# Designing a minibinder against mannose-6-phosphate isomerase

The target, type 2 mannose-6-phosphate isomerase from Bacteroidota: MFNTLKQDSTKSEIFSQIEFQLKEFHLEIIALDQNRPWGGFFVIEPNQIESFTSIFFEKEILDLSGSSSFSPKILLVAPFQKLSWQYHYRRYELWNLIAGNASYCRSYTDEENEPINMIQGEVIKLAQRERHRLIGLDNWGIIAEIWVHIDPKKPSDEEDIVRLKDEYSRKSPEKKLIS

The starting 94-residue binder: GLSLFEKMAILYGAAFDVLGVNPAGLPVPRAERRRVRRELRAARTPAEIRRAAREAFGVWDRALRRDRRRRGLPVRISPDARDRFLRLVDARLQ

Predicted starting complex, target first:
């Protein structure tokens, strides 16, 4: 029997549950990171983007016929933890809450607006350079994410990030570019 | 209770075991995909989930048959496939 998300589940238990469910969907996990202070993530095989989108979104939300490039992921945010207040140059993102609960902030400026509770099934489209942060509420939040790369020849990556605020004191690489 | 995506994982795993294909890859019309998802989201009890699963299997069975006919491939779905699927779903719900 599948276990539901429990408020007192350990990180290890949650990751095992989600991994099992991803295997039931026959989605290939090509990488994972369980060591983020806010939780972690799974990286899904990019060539399965059509199946991933069909499962966690709707097929029509992406134009899969073109030359676009995508990176599907599952994010796990722990209770009361926050990702950084951040934005990216080389991608935009789609989010859908698939289990538990979470909230998020978004803004076209550096100013952090009031959080908005996520509603399962209501897809959030975060534009290129739009500031955003994912926020854990009173339970684990499980979010399906698609990175949509702006230029497939220059795909976004983990270093394509500007962190404006970080509860865990992680530094943005571009901080020292201006003399 | 189970979330929509936990219920979906149960059904997709069972369908793969029986049909040999991932339902996510089947050419299911948008209206049928939305209906399956809506009914599964609403299903709370094991009996309700089993009923939603039966409807989903019908949708996937029809889509698989259409797809194989279009490709000129044999339609090789055993007569007891639905019953085997529902047994796997029941087992996963316990």
């Amino acid at each position: 029997m599948f276990n539901t998300l429990k408020q007192d589940s350990t990180k290890s238990e949650i990751f095992s549950q989600i991994e099992f469910q991803l295997k039931e969907f026959h989605l290939e996990i090509i990488a994972l990171d369980q060591n983020r202070p806010w939780g972690g993530f799974f990286v899904i095989e990019p060539n399965q983007i059509e199946s991933f989108t069909s499962i966690f979104f709707e097929k029509e939300i992406l134009d899969l016929s073109g030359s676009s490039s995508f990176s599907p992921k599952i994010l796990l945010v722990a209770p009361f933890q926050k990702l950084s207040w951040q934005y990216h140059y080389r991608r935009y993102e789609l989010w859908n809450l698939i289990a538990g609960n979470a909230s998020y902030c978004r803004s076209y400026t550096d100013e952090e607006n009031e959080p908005i509770n996520m509603i399962q099934g209501e897809v959030i489209k975060l534009a290129q350079r739009e500031r955003h942060r994912l926020i854990g509420l009173d339970n684990w939040g499980i979010i399906a994410e698609i990175w949509v790369h702006i230029d497939p020849k220059k795909p976004s990556d983990e270093e394509d990030i500007v962190r404006l605020k970080d509860e865990y004191s992680r530094k943005s690489p571009e901080k020292k570019l201006i003399s | 209770g189970l979330s929509l995506f936990e219920k979906m994982a149960i059904l997709y795993g069972a369908a793969f075991d029986v049909l040999g294909v991932n339902p996510a890859g089947l050419p299911v019309p948008r209206a049928e995909r939305r209906r399956v998802r809506r009914e599964l989201r609403a299903a709370r009890t094991p009996a309700e989930i089993r009923r939603a699963a039966r409807e989903a299997f019908g949708v996937w069975d029809r889509a698989l048959r259409r797809d194989r006919r279009r490709r000129g491939l044999p339609v090789r779905i055993s007569p007891d496939a639905r019953d085997r699927f529902l047994r796997l779903v029941d087992a996963r719900l316990q």

The binder's helix 1 lies against a hydrophobic patch formed by target Phe25, Ile55, Phe56 and Ile98. The following loop runs past target Ser51, and arginines from helix 2 meet target Glu58 and Glu60.

All structures, and every gain, loss or tie, are computational estimates rather than measurements. Each variant is built on and compared with the reference, the best design so far.

## Helix 1 and the hydrophobic patch

Problem: Where does the variant with p.Lys7Ala, p.Met8Ala and p.Ile49Phe land relative to the reference?

Solution: Far below it, with no reliable predicted complex. Of these binder residues, only Met8 has steady contacts, against target Phe25 and Ile55. Shortening it may leave a gap, though it is not changed alone.

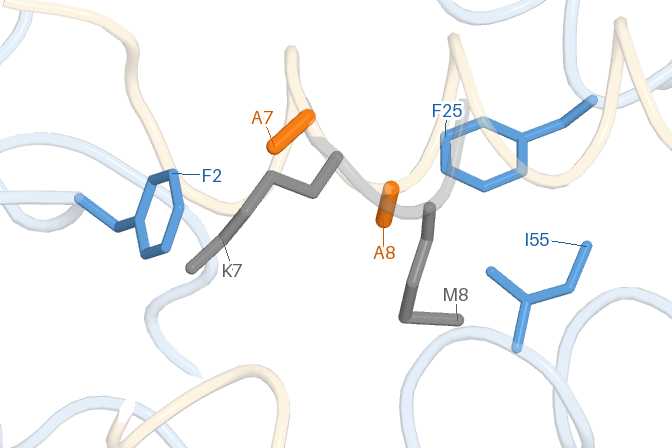
Substitutions p.Met8Ala and p.Lys7Ala near target Phe2, Phe25 and Ile55, with old side chains gray, new ones orange and target residues blue. Only one of the repeated predictions is pictured each time, with dashes for its possible hydrogen bonds; the text counts only contacts that most of the models share.

Problem: Are p.Met8Ala and p.Gly13Arg likely to make the binder stickier?

Solution: No, likely far less sticky, with no dependable pose. Met8 is again shortened, and Gly13, whose backbone hydrogen-bonds to target Glu24, gains a long side chain. Their effects cannot be separated.

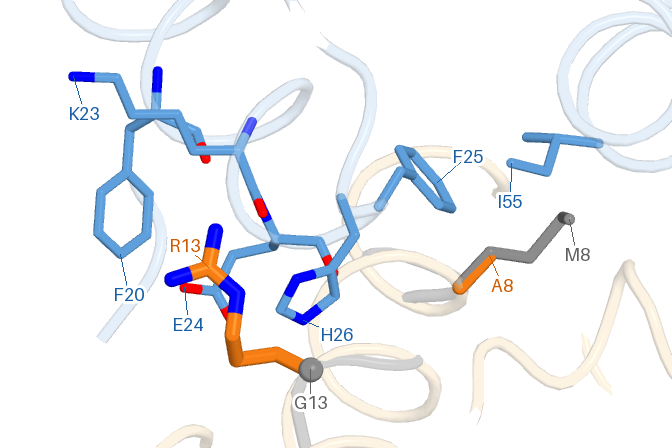
Substitutions p.Met8Ala and p.Gly13Arg, overlaid on the reference pose, near target Glu24, Phe25 and Ile55.

Problem: True or false: p.Ala9Val would boost affinity.

Solution: False; predicted affinity drops sharply and the pose becomes uncertain. Ala9 nestles against target Phe2, Gln21 and Phe25. Branched valine probably crowds this space, and it also suits helices less well.

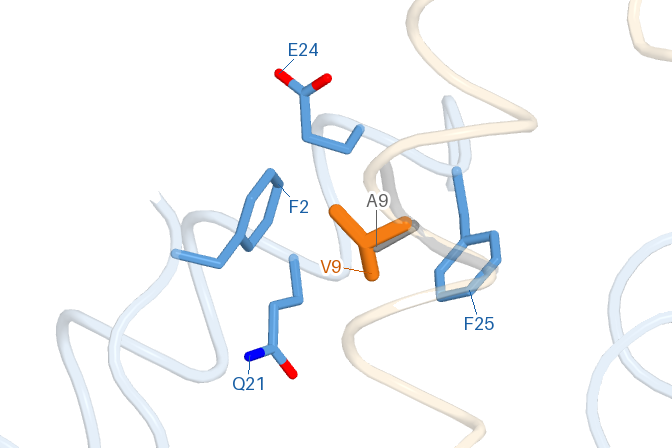
Substitution p.Ala9Val, overlaid on the reference pose, near target Phe2, Gln21 and Phe25.

Problem: Does the binder bind better with p.Met8Leu?

Solution: No, it is predicted to bind worse. Leucine keeps target Phe25 but loses Ile55, which binder Arg37 now touches. Methionine's longer, flexible chain seems better able to span both.

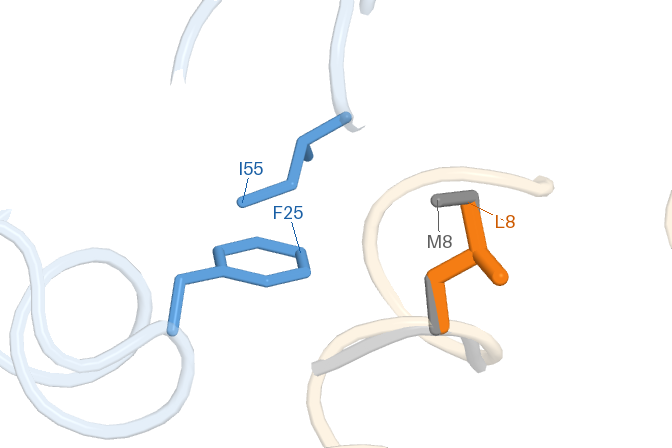
Substitution p.Met8Leu beside target Phe25 and Ile55.

## The loops and neighboring helices

Problem: Where does the variant with p.Leu2Ala, p.Ala24Gly and p.Arg33Leu land?

Solution: Far below the reference, with no credible modelled pose. Leu2 only grazes the target, but loop residue Ala24 rests on target Ser51 and Ile55, and Arg33 in helix 2 forms a salt bridge with target Glu60. Lost packing and lost charge may both matter.

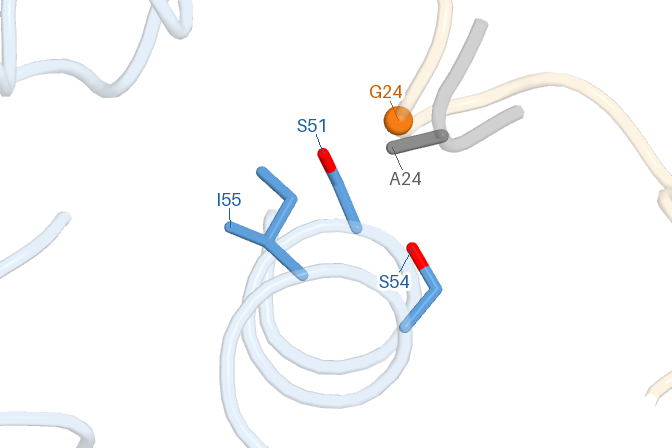
Substitution p.Ala24Gly near target Ser51, Ser54 and Ile55.

Problem: Are p.Gly13Arg, p.Arg41Ala and p.Ile49Phe likely to make the binder stickier?

Solution: Yes, likely much stickier, and this becomes the reference. Arg13 lies against target Glu24, replacing glycine's backbone hydrogen bond, and binder Ala9 shifts from target Gln21 to Glu24. Positions 41 and 49, in helices 2 and 3, make no steady contact before or after. Arginine may complement the acid and steady the helix, but credit belongs to the trio. Both earlier variants carrying Arg13 or Phe49 also lacked Met8, which casts suspicion on p.Met8Ala.

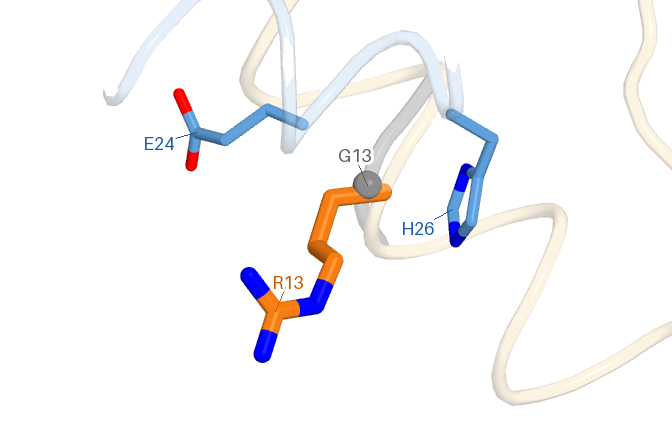
Substitution p.Gly13Arg beside target Glu24 and His26.

Problem: True or false: p.Phe5Leu would boost affinity.

Solution: False; computed affinity falls steeply. Phe5 in helix 1 contacts target Phe56, Ile98 and Gln120, while leucine keeps only the first two. In this background, the smaller side chain may fill the patch less well.

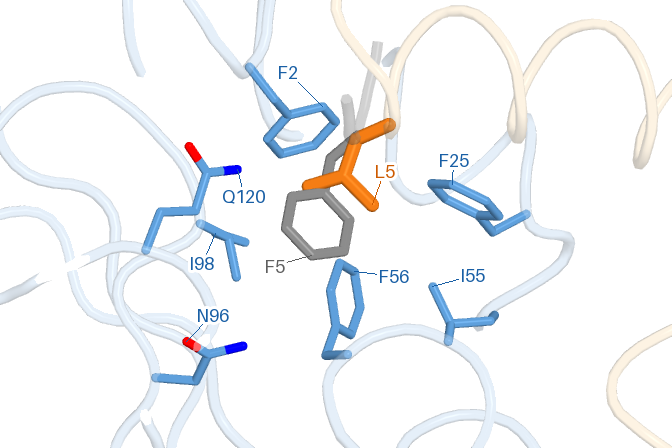
Substitution p.Phe5Leu near target Phe56, Ile98 and Gln120.

Problem: Does the binder bind better with p.Pro27Ala?

Solution: No, worse in the prediction. Neither residue steadily touches the target, so contacts offer no explanation. Proline may stiffen the loop.

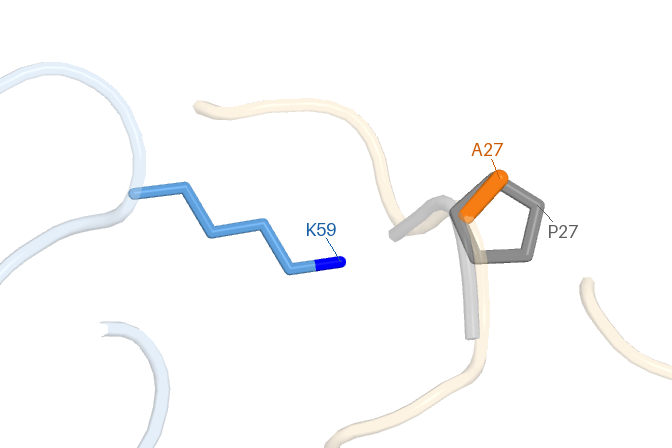
Substitution p.Pro27Ala near target Lys59.

Problem: Where does the p.Asn22Leu variant land?

Solution: Far below the reference in predicted binding. Loop residue Asn22 hydrogen-bonds to the backbone of target Phe25. Leucine cannot, and leans on target His26 instead, while binder Ala24 loses target Ile55. The hydrogen bond probably anchors the loop.

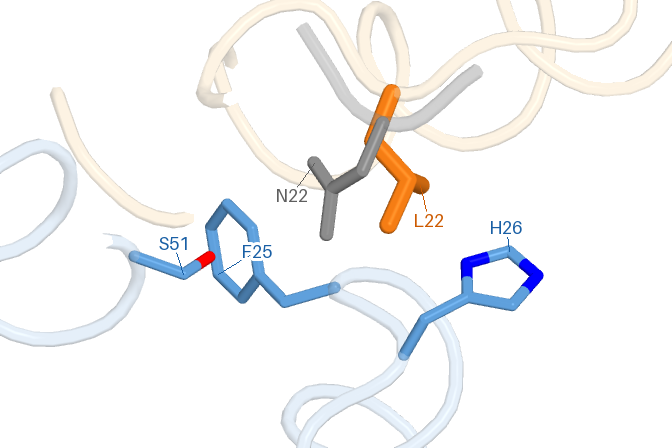
Substitution p.Asn22Leu near target Phe25, His26 and Ser51.

## The acidic edges and adjoining patch

Problem: Are p.Phe5Tyr, p.Arg13Glu and p.Arg34Ala likely to make the binder stickier?

Solution: No, likely far less sticky, with no trustworthy pose. Tyrosine brings a hydroxyl to the hydrophobic patch, Glu13 puts an acid beside target Glu24, and Ala34 in helix 2 gives up a salt bridge to target Glu58. Any could contribute.

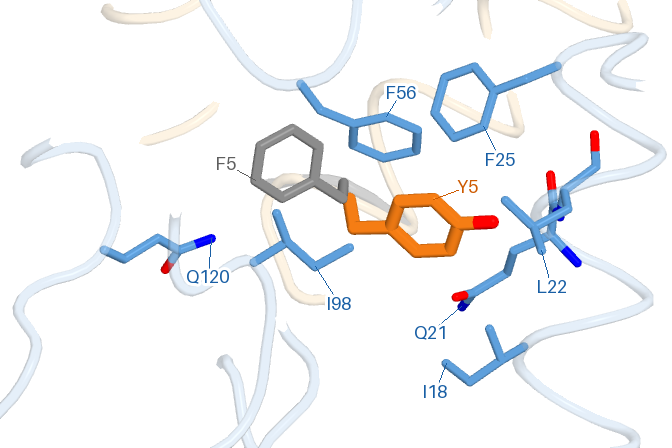
Substitution p.Phe5Tyr, overlaid on the reference pose, near target Phe56, Ile98 and Gln120.

Problem: True or false: p.Ala9Arg, p.Arg13Glu and p.Arg34Ala would boost affinity.

Solution: False; expected affinity plunges, and no convincing complex emerges. The two charge changes recur, now with a bulky arginine where Ala9 fits against target Glu24 and Phe25. Crowding would agree with the valine result, but the charges may suffice.

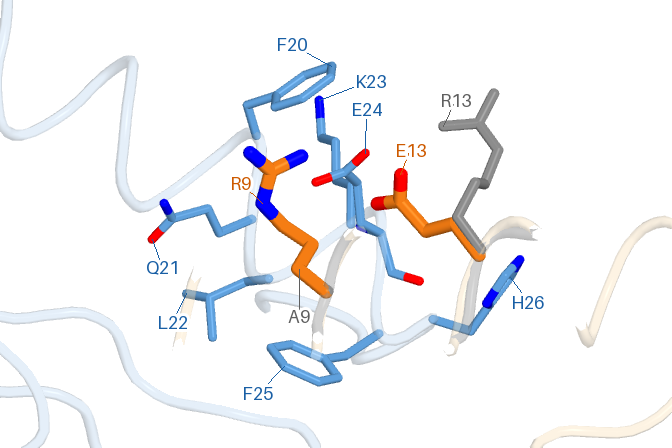
Substitutions p.Ala9Arg and p.Arg13Glu, overlaid on the reference pose, near target Gln21, Glu24 and Phe25.

Problem: Does the binder bind better with p.Arg33Leu alone?

Solution: No, modelled binding is worse. The salt bridge to target Glu60 disappears, and leucine merely brushes target Ser54. This acidic edge appears to prefer a positive partner.

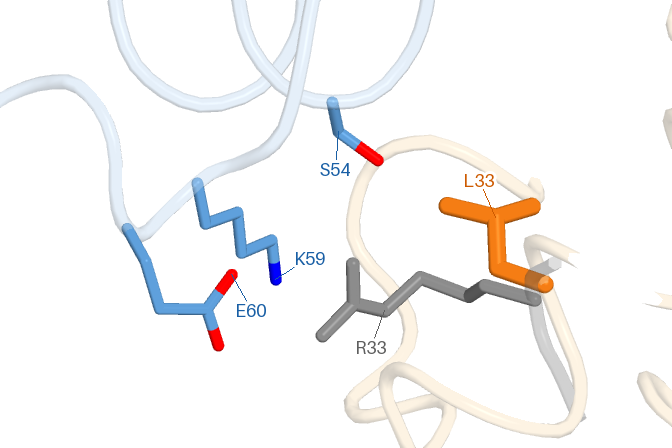
Substitution p.Arg33Leu near target Ser54, Lys59 and Glu60.

Problem: Where does the variant with p.Phe5Ile and p.Asn22Met land?

Solution: Far below the reference, without a reliable predicted pose. Isoleucine reshapes the contact with target Phe56 and Ile98, and methionine, like leucine, cannot supply Asn22's hydrogen bond. That loss alone might explain the result.

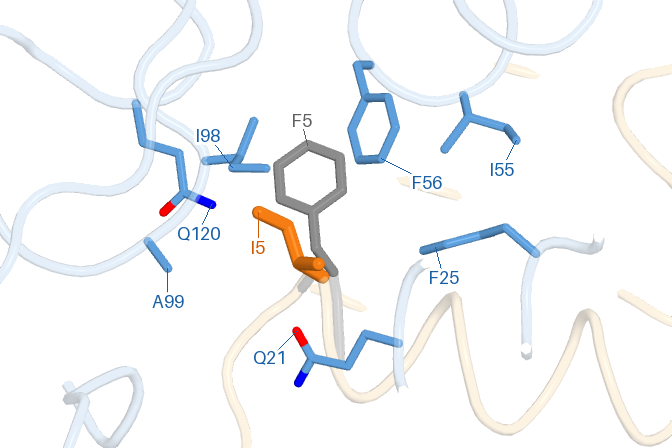
Substitution p.Phe5Ile, overlaid on the reference pose, near target Phe25, Phe56 and Ile98.

## The rim and the start of helix 1

Problem: Is p.Gly25Arg likely to make the binder stickier?

Solution: Yes, likely stickier, and Arg25 joins the reference. This loop position goes from no steady contact to grazing target Ser51, too little to explain the gain. Replacing glycine may restrain the loop.

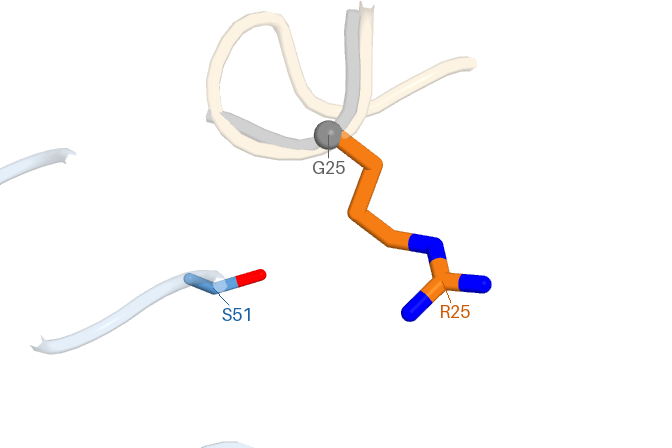
Substitution p.Gly25Arg near target Ser51.

Problem: True or false: p.Phe5Leu with p.Lys7Leu would boost affinity.

Solution: True; predicted affinity rises, and both are carried forward. Leu5 keeps target Phe56 and Ile98 and trades Gln120 for Gln21, Phe25 and Ala99. Leu7 meets target Phe2, where lysine had no steady contact. Binder Leu2 and Ala24 gain backbone hydrogen bonds to target Asn3 and Ser54, and Ala9 regains target Gln21, although Met8 loses target Ile55. Since p.Phe5Leu alone fared badly, Leu7, or the newly present Arg25, may help the helix sit differently.

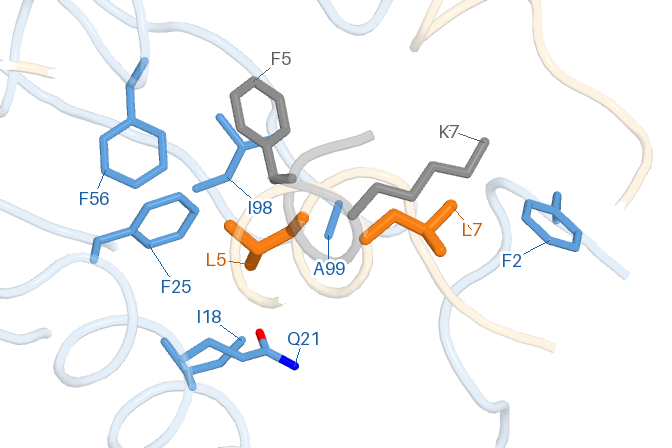
Substitutions p.Phe5Leu and p.Lys7Leu among target Phe2, Gln21, Phe25, Phe56, Ile98 and Ala99.

Problem: Does the binder bind better with p.Arg44Lys?

Solution: No, about the same in the prediction, so Arg44 stays. In this loop, arginine skims target Phe2 and Asn3, and lysine skims only Phe2. The charge is kept and little contact is at stake.

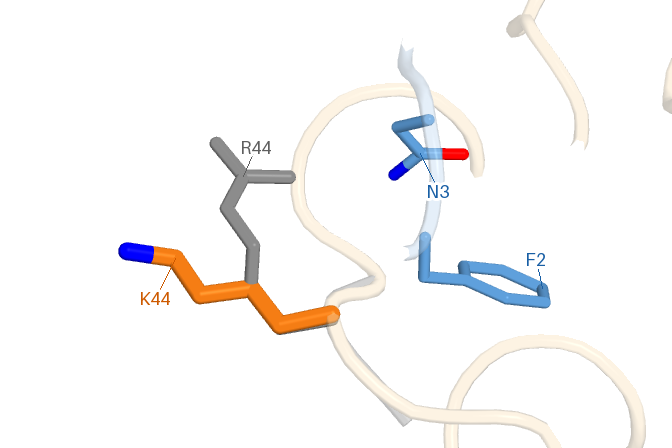
Substitution p.Arg44Lys near target Phe2 and Asn3.

Problem: Where does the variant with p.Leu5Gly, p.Tyr12Met and p.Arg13Thr land?

Solution: Far below the reference, with no dependable computed pose. Glycine removes Leu5's hydrophobic contacts, methionine replaces the ring lying on target Phe25 and Ile55, and threonine removes the positive charge beside target Glu24. With three helix 1 contacts altered, none can be singled out.

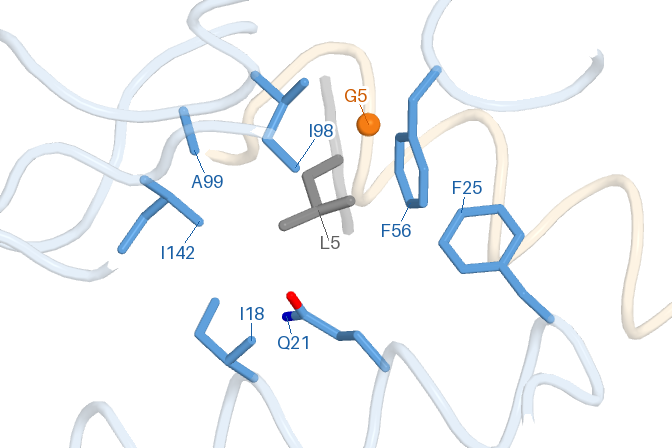
Substitution p.Leu5Gly, overlaid on the reference pose, near target Gln21, Phe25, Phe56, Ile98 and Ala99.

Problem: Is p.Leu5Phe likely to make the binder stickier?

Solution: No, likely less sticky, so Leu5 stays. Phenylalanine keeps only target Phe56 and Ile98. Binder Leu2 also loses its hydrogen bond to target Asn3, and binder Phe49 loses target Phe2. The preference at position 5 has reversed, suggesting that it depends on the surrounding residues.

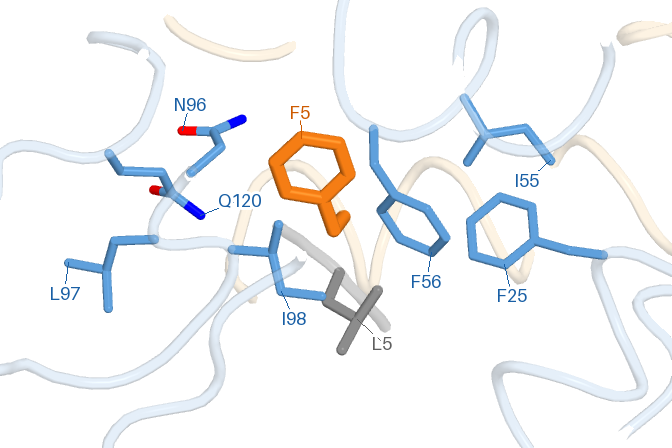
Substitution p.Leu5Phe near target Phe25, Phe56 and Ile98.

## What this target wants from a binder

The best design overall: GLSLLELMAILYRAAFDVLGVNPARLPVPRAERRRVRRELAAARTPAEFRRAAREAFGVWDRALRRDRRRRGLPVRISPDARDRFLRLVDARLQ

It carries p.Phe5Leu, p.Lys7Leu, p.Gly13Arg, p.Gly25Arg, p.Arg41Ala and p.Ile49Phe. It is predicted to bind far better than the start, with a confidently modelled interface.

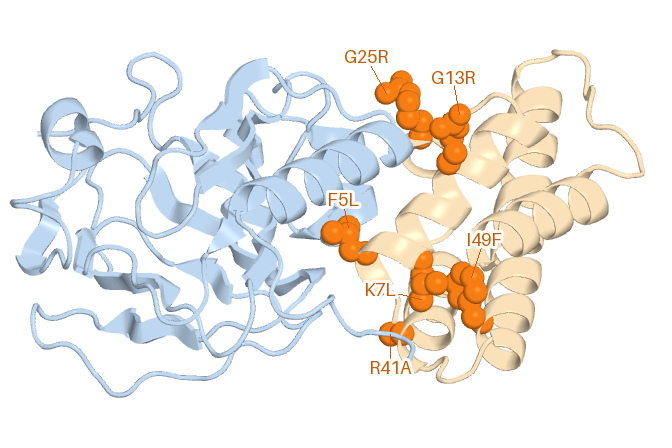
The final complex, with the target pale blue, the binder pale orange and side chains that differ from the start as orange spheres.

The predictions favor a closely fitted hydrophobic face on helix 1: leucine at 5 together with leucine at 7, methionine at 8 and a small alanine at 9. Tyr12 completes the cover over target Phe25 and Ile55, while binder Leu7 and Phe49 meet target Phe2.

In the loop, they favor Asn22 for its hydrogen bond to the target backbone, along with Arg25 and Pro27, whose benefit the contacts do not explain. Positive side chains appear to suit the acidic edges: binder Arg13 faces target Glu24, and Arg30, Arg33 and Arg34 face target Glu58 and Glu60. Of these four, only Arg33 is tested alone.

The predictions argue against enlarging position 9, shortening 8, or putting a hydrophobic residue at 22 or 33. Glutamate at 13 and glycine at 5 also look risky, though both appear only in combinations. Judge position 5 with its neighbors, since the same substitution can lose in one background and win in another.